# Side-chain recognition between a minibinder and Pup

The target was the prokaryotic ubiquitin-like protein Pup, from Streptomycetaceae.

Target sequence: MKDTGPKNLGKRSLDSACEDFEDDWEHGLSETKKQIQTLEEGVDAILKNYEKTEVEIQKSLNSSTGGR

Starting minibinder: SSEAWALLKELRADIKEFKRDHAEGVREGKGYIRELHRLGGKPTPESYAILRDAIRFVKNLRASAVRRLARLAEKRAELKALVAAQ

Backbone model:
Amino acid sequence: MKDTGPKNLGKRSLDSACEDFEDDWEHGLSETKKQIQTLEEGVDAILKNYEKTEVEIQKSLNSSTGGR
Amino acid sequence: SSEAWALLKELRADIKEFKRDHAEGVREGKGYIRELHRLGGKPTPESYAILRDAIRFVKNLRASAVRRLARLAEKRAELKALVAAQ
């Protein structure tokens, strides 16, 4: 018999602590994914805007030199 | 049972440390975006260099998070096996 009460013995208390960890784990995974996705989308949007700006400048230059 | 408790304690500490480190990385990533906005959103050699650093940083942040979470998932699986054996 352990010194702790029956409700605090071994596997039951450990099971409860593991369940709490699982909730933290699942929440942590979801938040990590969202934070990374937000950063990736932010930098990608800036890159695409830079590339669009350069293409627009090139089109303007090509139009001003005239083609057939 | 003492092995399972020790592993759980270690795993909880590792998750807490990961969350702290990851939050610092997220703040740094946001810092890159703020700096690019401060530069006026124009494609210059300076802004391209910062943008390329930001893209690399975010890719490395993802790779690091994936590796650390995979190692924690291994410990999580070991813990589940120890608890099931009780």
């Amino acid at each position: 018999m352990k010194d702790t009460g029956p409700k605090n013995l071994g596997k039951r208390s450990l099971d409860s602590a593991c369940e709490d960890f699982e909730d933290d784990w699942e929440h942590g995974l979801s938040e990590t994914k969202k934070q990374i996705q937000t950063l990736e989308e932010g930098v990608d949007a800036i890159l695409k805007n830079y590339e669009k700006t350069e293409v627009e400048i090139q089109k303007s230059l090509n139009s001003s030199t005239g083609g057939r | 049972s003492s092995e399972a408790w020790a592993l759980l304690k270690e795993l909880r500490a590792d998750i807490k440390e990961f969350k702290r480190d990851h939050a610092e990385g997220v703040r740094e990533g946001k810092g890159y975006i703020r700096e690019l906005h401060r530069l006026g959103g124009k494609p210059t050699p300076e802004s391209y260099a910062i943008l390329r650093d930001a893209i690399r940083f975010v890719k490395n942040l993802r790779a690091s998070a994936v590796r650390r979470l995979a190692r924690l998932a291994e410990k999580r699986a070991e813990l589940k096996a120890l608890v099931a054996a009780q």

Every structure and every effect on binding described here was computed, not measured.

## The second helix and the loop before it

The first variant combined two mutations in the binder's second helix, Tyr48 to His and Leu69 to Lys. The tyrosine had touched Pup's Tyr50 and hydrogen-bonded to its Glu54, while the leucine had rested against target Trp25 and Leu29. The pair was predicted to strengthen binding, and this variant became the working design. The histidine only grazed the target, whereas the lysine kept the Leu29 contact and formed a hydrogen bond to Pup's Thr32. A long chain with a polar tip may suit that partly polar patch, but neither mutation was tested alone.

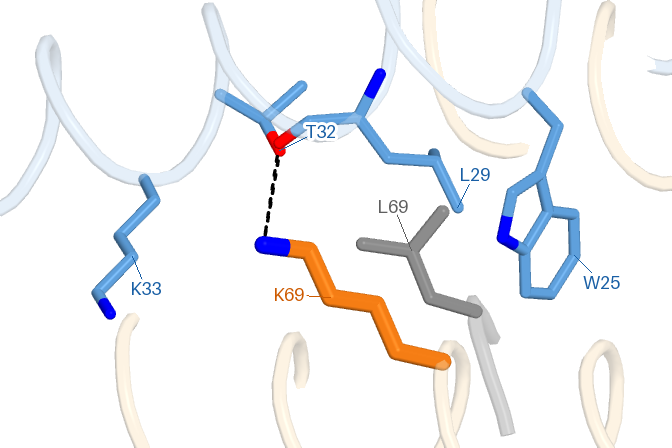
Leu69 to Lys beside target Trp25, Leu29, Thr32 and Lys33, with the old side chain gray, the new one orange and target residues blue. Here and below, any dashes link polar atoms that lie close in one sampled model; the text follows the consensus of the predictions, so the two can differ.

In the binder's loop, Pro43 to Ile replaced a ring that lay against target Tyr50, Thr53 and Glu54. Predicted binding weakened greatly. Isoleucine kept the first two contacts but not the third, and a distant salt bridge between binder Arg12 and target Asp24 disappeared. Proline's rigidity may have helped hold the loop in a shape that fitted Pup.

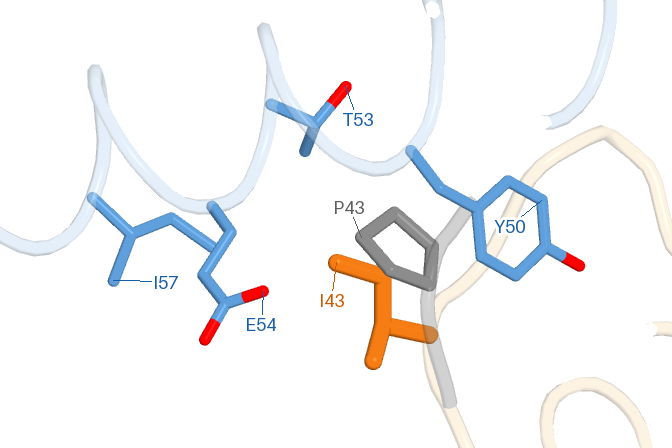
Pro43 to Ile, with target Tyr50, Thr53, Glu54 and Ile57.

Pro43 to Arg exchanged the same ring, with the same target neighbors, for a long, charged chain. This was predicted to destabilize the complex severely. Arginine touched Pup's Tyr50 and formed a salt bridge with its Glu54, but left Thr53. The charge pair apparently could not make up for the proline's fit.

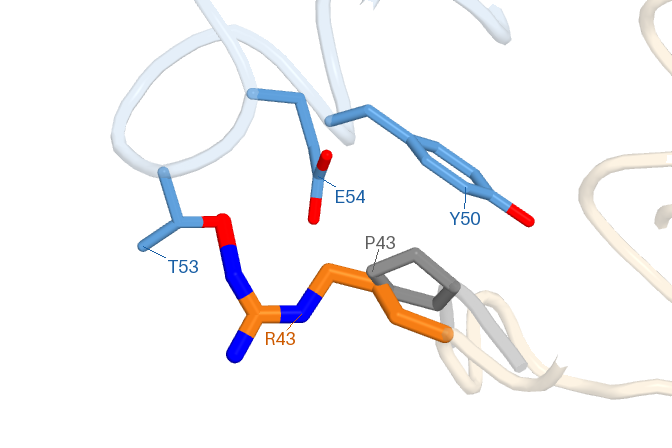
Pro43 to Arg near target Tyr50, Thr53 and Glu54, with the old binder superimposed on the new pose.

Ala54 to Val enlarged a residue of the binder's second helix that only brushed target Val43. Predicted binding stayed about the same, and the alanine was retained. Valine was just as marginal, and neighboring binder Ile55 lost its own contact with Val43, so the extra bulk seemed to add no useful packing.

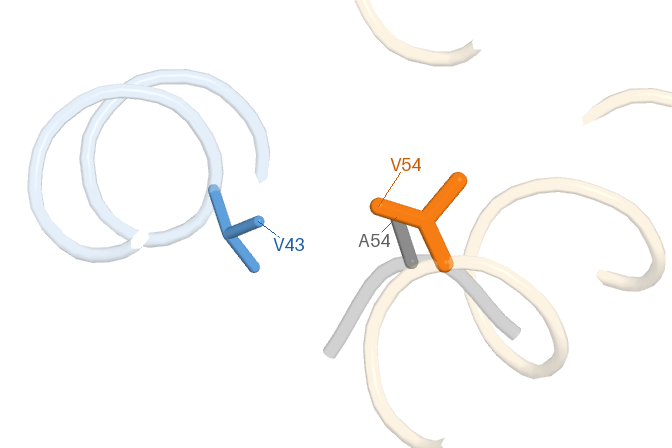
Ala54 to Val opposite target Val43.

Further along that helix, Leu72 to Gly removed a side chain that leaned on Pup's Trp25. The mutation was predicted to weaken binding. Glycine scarcely reached the tryptophan, and binder Ala73 lost touch with it too, although the first helix gained some contacts. Uncovering the indole ring probably contributed, as may glycine's tendency to loosen a helix.

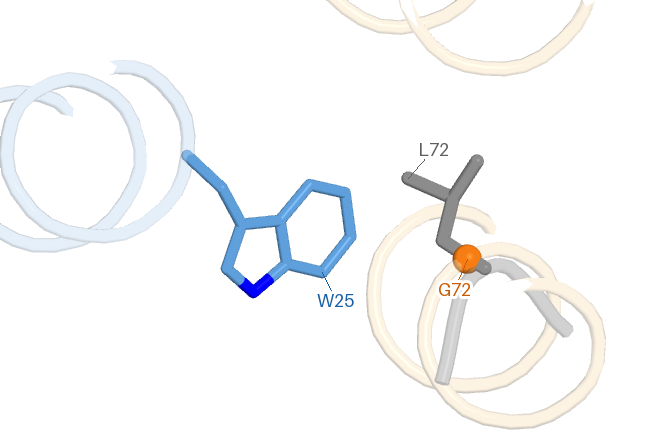
Leu72 to Gly beside target Trp25.

Lys69 to Arg altered the binder residue that touched target Leu29 and hydrogen-bonded to Thr32. The complex was predicted to be about as stable as before, and lysine stayed. Arginine kept the Leu29 contact, gave up the hydrogen bond and approached the like charge of Pup's Lys33, which suggested that this bond mattered little.

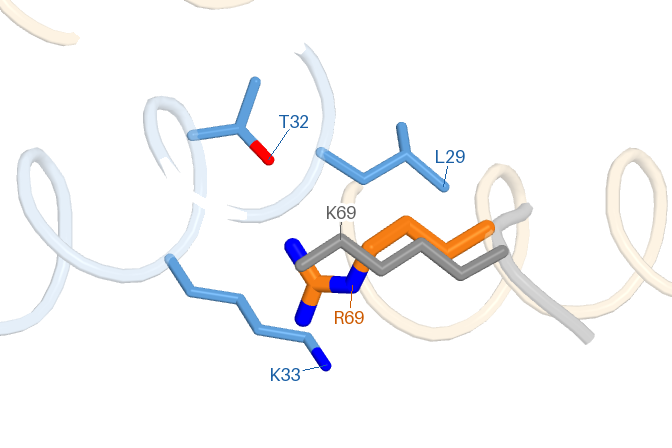
Lys69 to Arg among target Leu29, Thr32 and Lys33.

Back in the binder's loop, Pro43 to His put an imidazole where proline had met target Tyr50, Thr53 and Glu54. A large weakening of binding was predicted. Like isoleucine, histidine retained Tyr50 and Thr53 but missed Glu54. It may have given up the proline's backbone restraint without adding any contact in return.

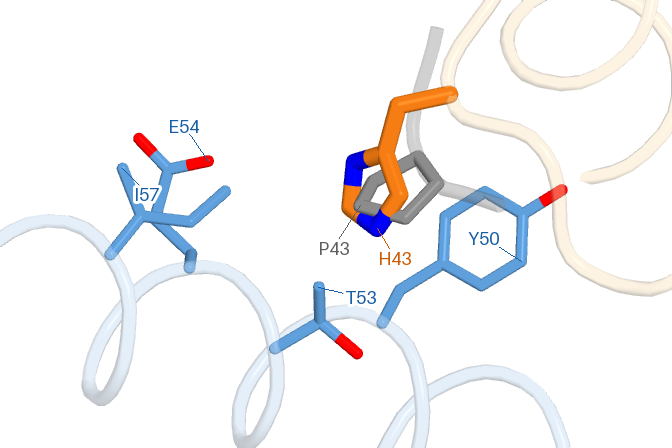
Pro43 to His, with target Tyr50, Thr53, Glu54 and Ile57.

## Opposite Pup's glutamates

His48 to Arg lengthened a binder side chain that made only glancing contact with target Tyr50 and Glu54. It was predicted to stabilize the complex and was carried into the working design. Arginine formed a salt bridge with Glu54, and binder His22 gained a contact with target Gln35. Greater reach and a dependable positive charge probably made arginine a better partner than histidine for the carboxylate.

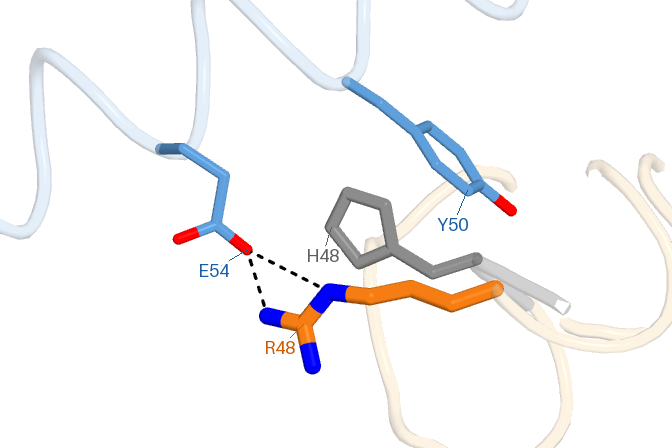
His48 to Arg beside target Tyr50 and Glu54.

Midway along the binder's second helix, Arg62 to Leu replaced a residue that lay against target Ile36 and formed a salt bridge with Glu40. Binding was predicted to weaken. Leucine preserved the nonpolar contact but could not pair with the glutamate, and binder Arg12 and His22 also lost contacts. The missing charge pair was the likeliest cause.

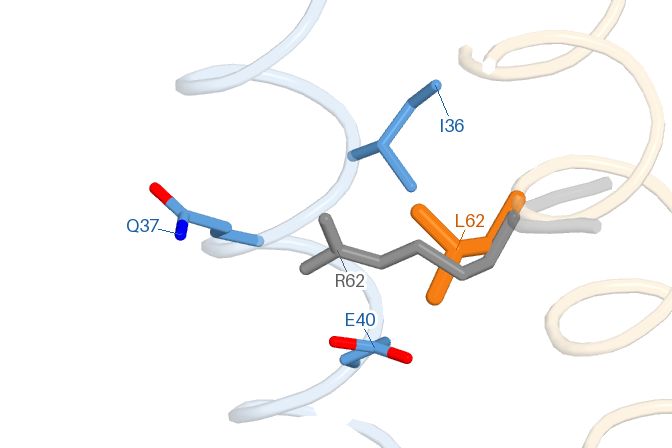
Arg62 to Leu, with target Ile36, Gln37 and Glu40.

Lys80 to Ser shortened a residue near the end of that helix, at the fringe of target Glu22. The prediction showed no appreciable change in binding, and the mutation was left out. Serine had no lasting contact with Pup, so the lysine's loose approach to the glutamate had apparently contributed little.

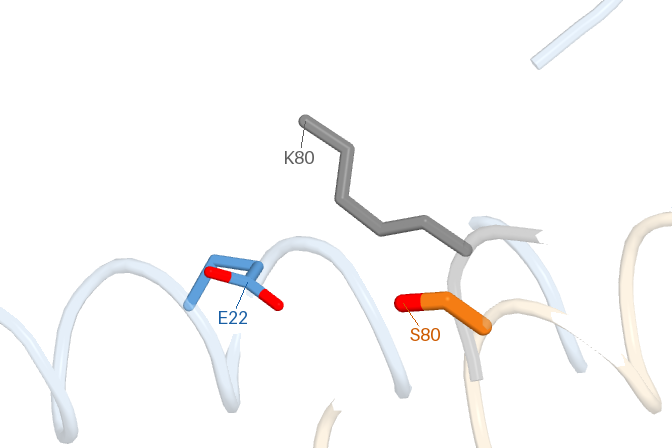
Lys80 to Ser near target Glu22.

## Around Pup's aromatic residues

At the start of the binder's second helix, Ser47 to Ile changed a small residue that both touched and hydrogen-bonded to target Tyr50. The complex was predicted to be strongly destabilized. Isoleucine still met the ring, but the hydrogen bond vanished, as did one from the backbone of binder Lys42 to the same tyrosine. Binder Pro43 also lost target Thr53. A bulky, branched group in place of the hydroxyl probably disturbed the seating of the adjacent loop.

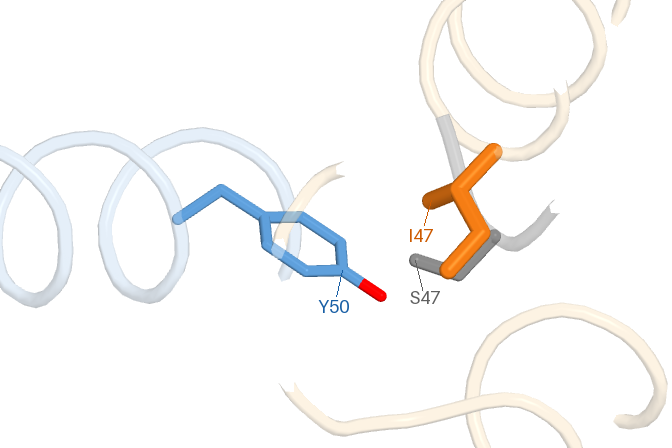
Ser47 to Ile against target Tyr50.

In the binder's first helix, Ile15 to Phe enlarged a residue in contact with target Phe21 and Trp25. This mutation was predicted to strengthen binding and joined the working design. Phenylalanine kept both aromatic partners and extended to Pup's Asp24, Gly28 and Leu29, while binder Lys19 took over the Asp24 salt bridge from binder Arg12. Glycine leaves a hollow on a helix surface, and the ring plausibly filled the one at Gly28.

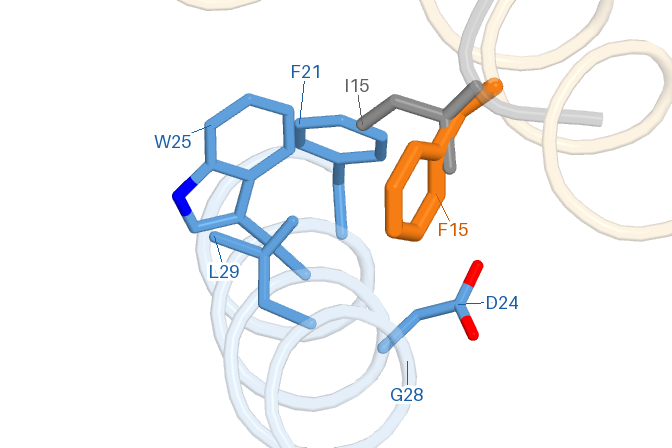
Ile15 to Phe among target Phe21, Asp24, Trp25, Gly28 and Leu29.

The next variant paired Arg12 to Val with Pro43 to Tyr. The binder's arginine had touched target Phe21, and its proline target Tyr50 and Thr53. Together they left predicted binding essentially unchanged, and neither was kept. Valine still met Phe21. Tyrosine held the proline's contacts, reached Pup's Ile57 and hydrogen-bonded to its Glu54, which lost the salt bridge to binder Arg48. This broader contact may have offset the loss of proline, although the valine's share could not be separated.

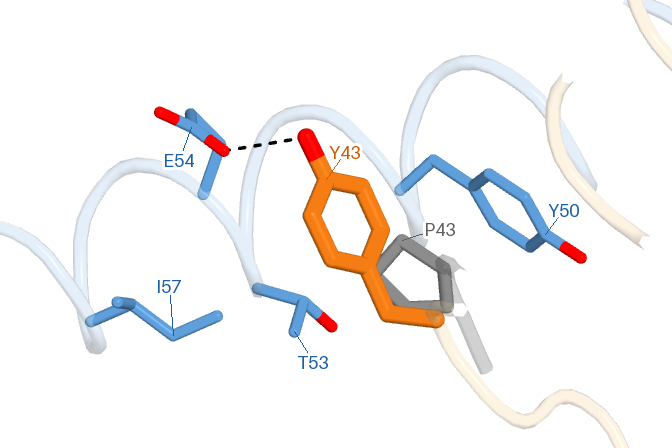
Pro43 to Tyr, with target Tyr50, Thr53, Glu54 and Ile57.

Leu36 to Tyr, late in the binder's first helix, replaced a side chain resting on target Ile46. It was predicted neither to stabilize nor to destabilize the complex, so leucine remained. Tyrosine spanned Pup's Ile46 and Tyr50, but hydrogen bonds from binder His22 and Gly41 were lost amid other shifts. The gains and losses may have canceled.

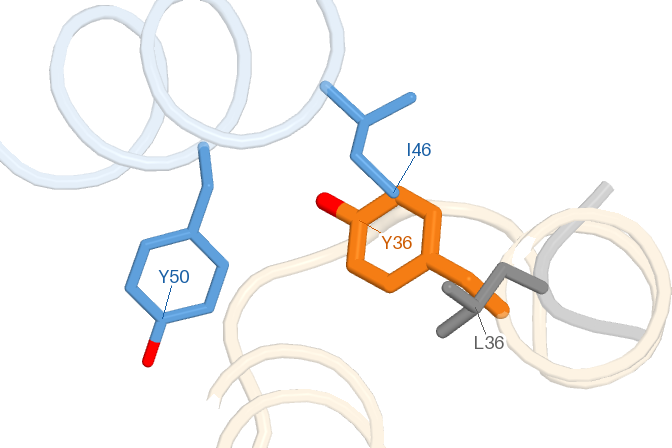
Leu36 to Tyr beside target Ile46 and Tyr50.

## The ends and flanks of the interface

Near the binder's C terminus, Val83 to Leu altered a residue that touched target Leu14 and made a backbone hydrogen bond to target Lys11. Predicted binding hardly moved, and valine was retained. Leucine kept Leu14 without the hydrogen bond, while binder Ala4 and Leu79 lost their contacts with Pup's Leu14 and Cys18, respectively. This end of the interface seemed tolerant of rearrangement.

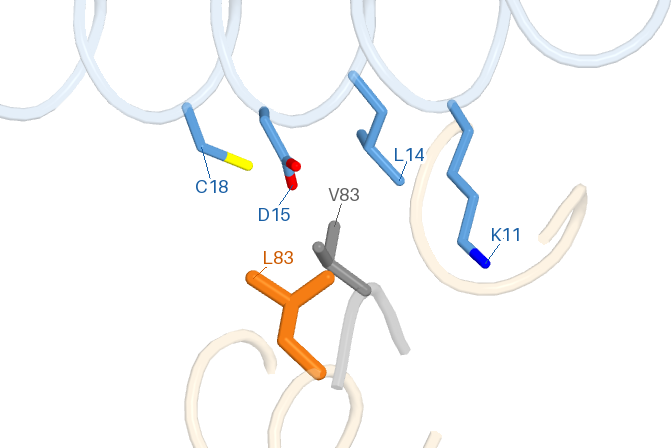
Val83 to Leu, with target Lys11, Leu14, Asp15 and Cys18.

Phe18 to Ala and Ala23 to Gln came together in the binder's first helix, where the phenylalanine had lain against target Thr32 and the alanine had skimmed target Gln35. The predicted stability of the complex was about the same, and the pair was not adopted. Binder position 18 lost steady contact and Phe15 covered less of Pup, but the new glutamine and binder His22 both hydrogen-bonded to Gln35. Polar gains may have balanced the lost packing.

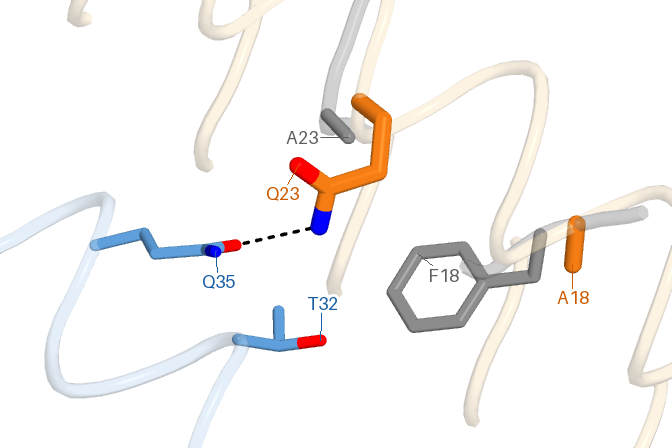
Phe18 to Ala and Ala23 to Gln, with target Thr32 and Gln35.

Ser1 to Thr added a methyl group to the binder's first residue, which had only a faint contact with target Leu14. No real effect on binding was predicted, and serine stayed. Threonine found no consistent partner, as might be expected at a mobile chain end.

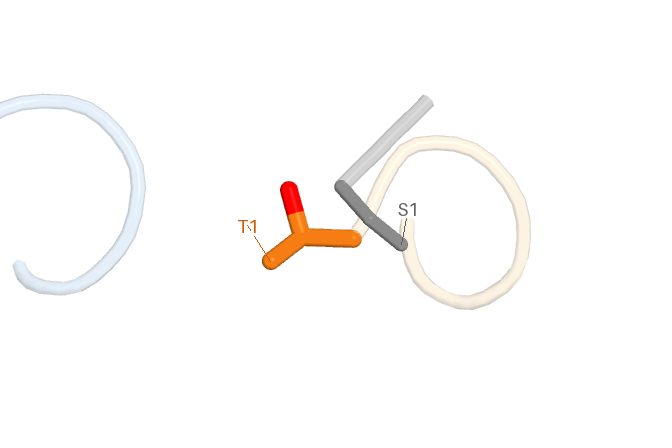
Ser1 to Thr, with no target residue near enough to be drawn.

In the binder's loop, Lys42 to Met changed a residue whose backbone hydrogen-bonded to target Tyr50. The variant was predicted to bind about as well as the working design and was set aside. Methionine lay against Pup's Thr53 and binder Pro43 regained target Glu54, perhaps compensating for the hydrogen bond, which was no longer present.

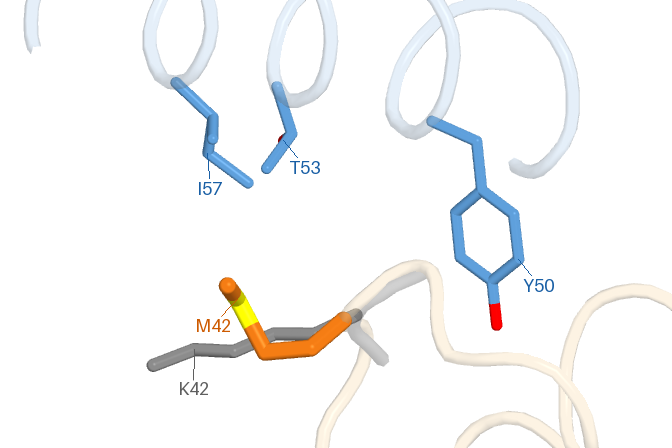
Lys42 to Met near target Tyr50, Thr53 and Ile57.

Arg12 to Glu and Arg48 to Ala replaced two binder arginines, the first touching target Phe21 and the second paired with target Glu54. Predicted binding was little changed, and both arginines were kept. Glutamate maintained the Phe21 contact, while alanine lost the salt bridge and merely grazed Pup's Tyr50. The contacts did not explain why this loss was tolerated, and compensation by the glutamate was not tested separately.

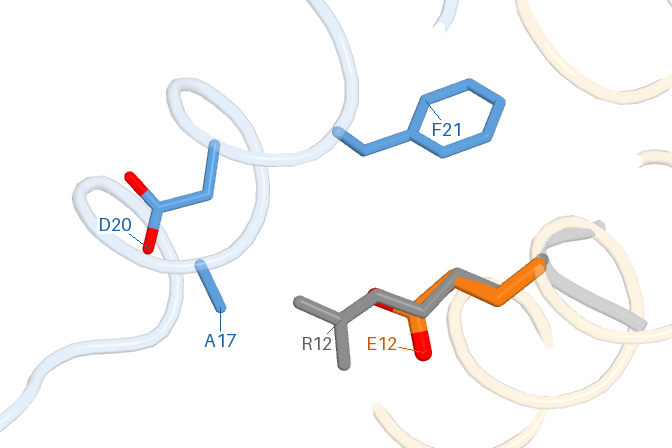
Arg12 to Glu, with target Ala17, Asp20 and Phe21.

## The interface as a whole

The best design overall differed from the start by Ile15 to Phe, Tyr48 to Arg (by way of histidine) and Leu69 to Lys. Together these mutations were predicted to strengthen binding greatly.

Final minibinder: SSEAWALLKELRADFKEFKRDHAEGVREGKGYIRELHRLGGKPTPESRAILRDAIRFVKNLRASAVRRKARLAEKRAELKALVAAQ

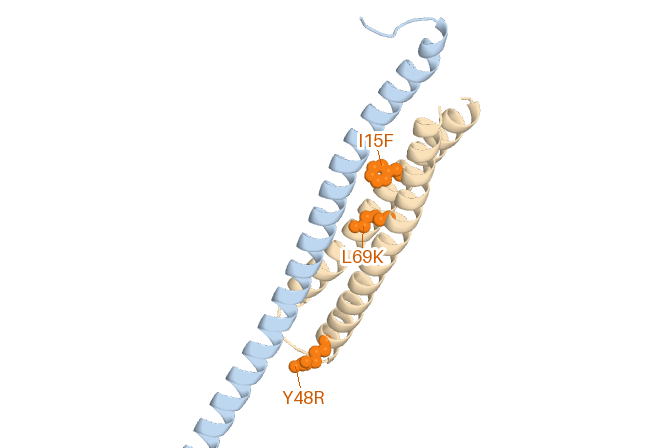
The whole final complex, with the target pale blue, the binder pale orange and the side chains that differ from the start as orange spheres.

The predictions favored a binder that covered the long nonpolar face of helical Pup and met the acidic residues beside it with positive charges. Around target Phe21 and Trp25, this meant an aromatic ring at binder position 15, large enough to reach target Gly28 and Leu29, and a nonpolar side chain such as leucine at binder position 72. Arginine was preferred to leucine at binder position 62, opposite Pup's Glu40, and to histidine at position 48, opposite Pup's Glu54, although the latter salt bridge was dispensable in two double mutants. Binder position 69 accepted either lysine or arginine.

The most sensitive region lay around target Tyr50, where the predictions favored a small hydrogen-bonding serine at binder position 47 and proline at 43. Tyrosine was the only tolerated replacement for that proline, and it was seen only alongside a second mutation. The binder changes to avoid were isoleucine, arginine or histidine at 43, isoleucine at 47, glycine at 72 and loss of the charge at 62. Mutations at the chain ends or at glancing contacts, such as binder positions 1, 54, 80 and 83, made little predicted difference.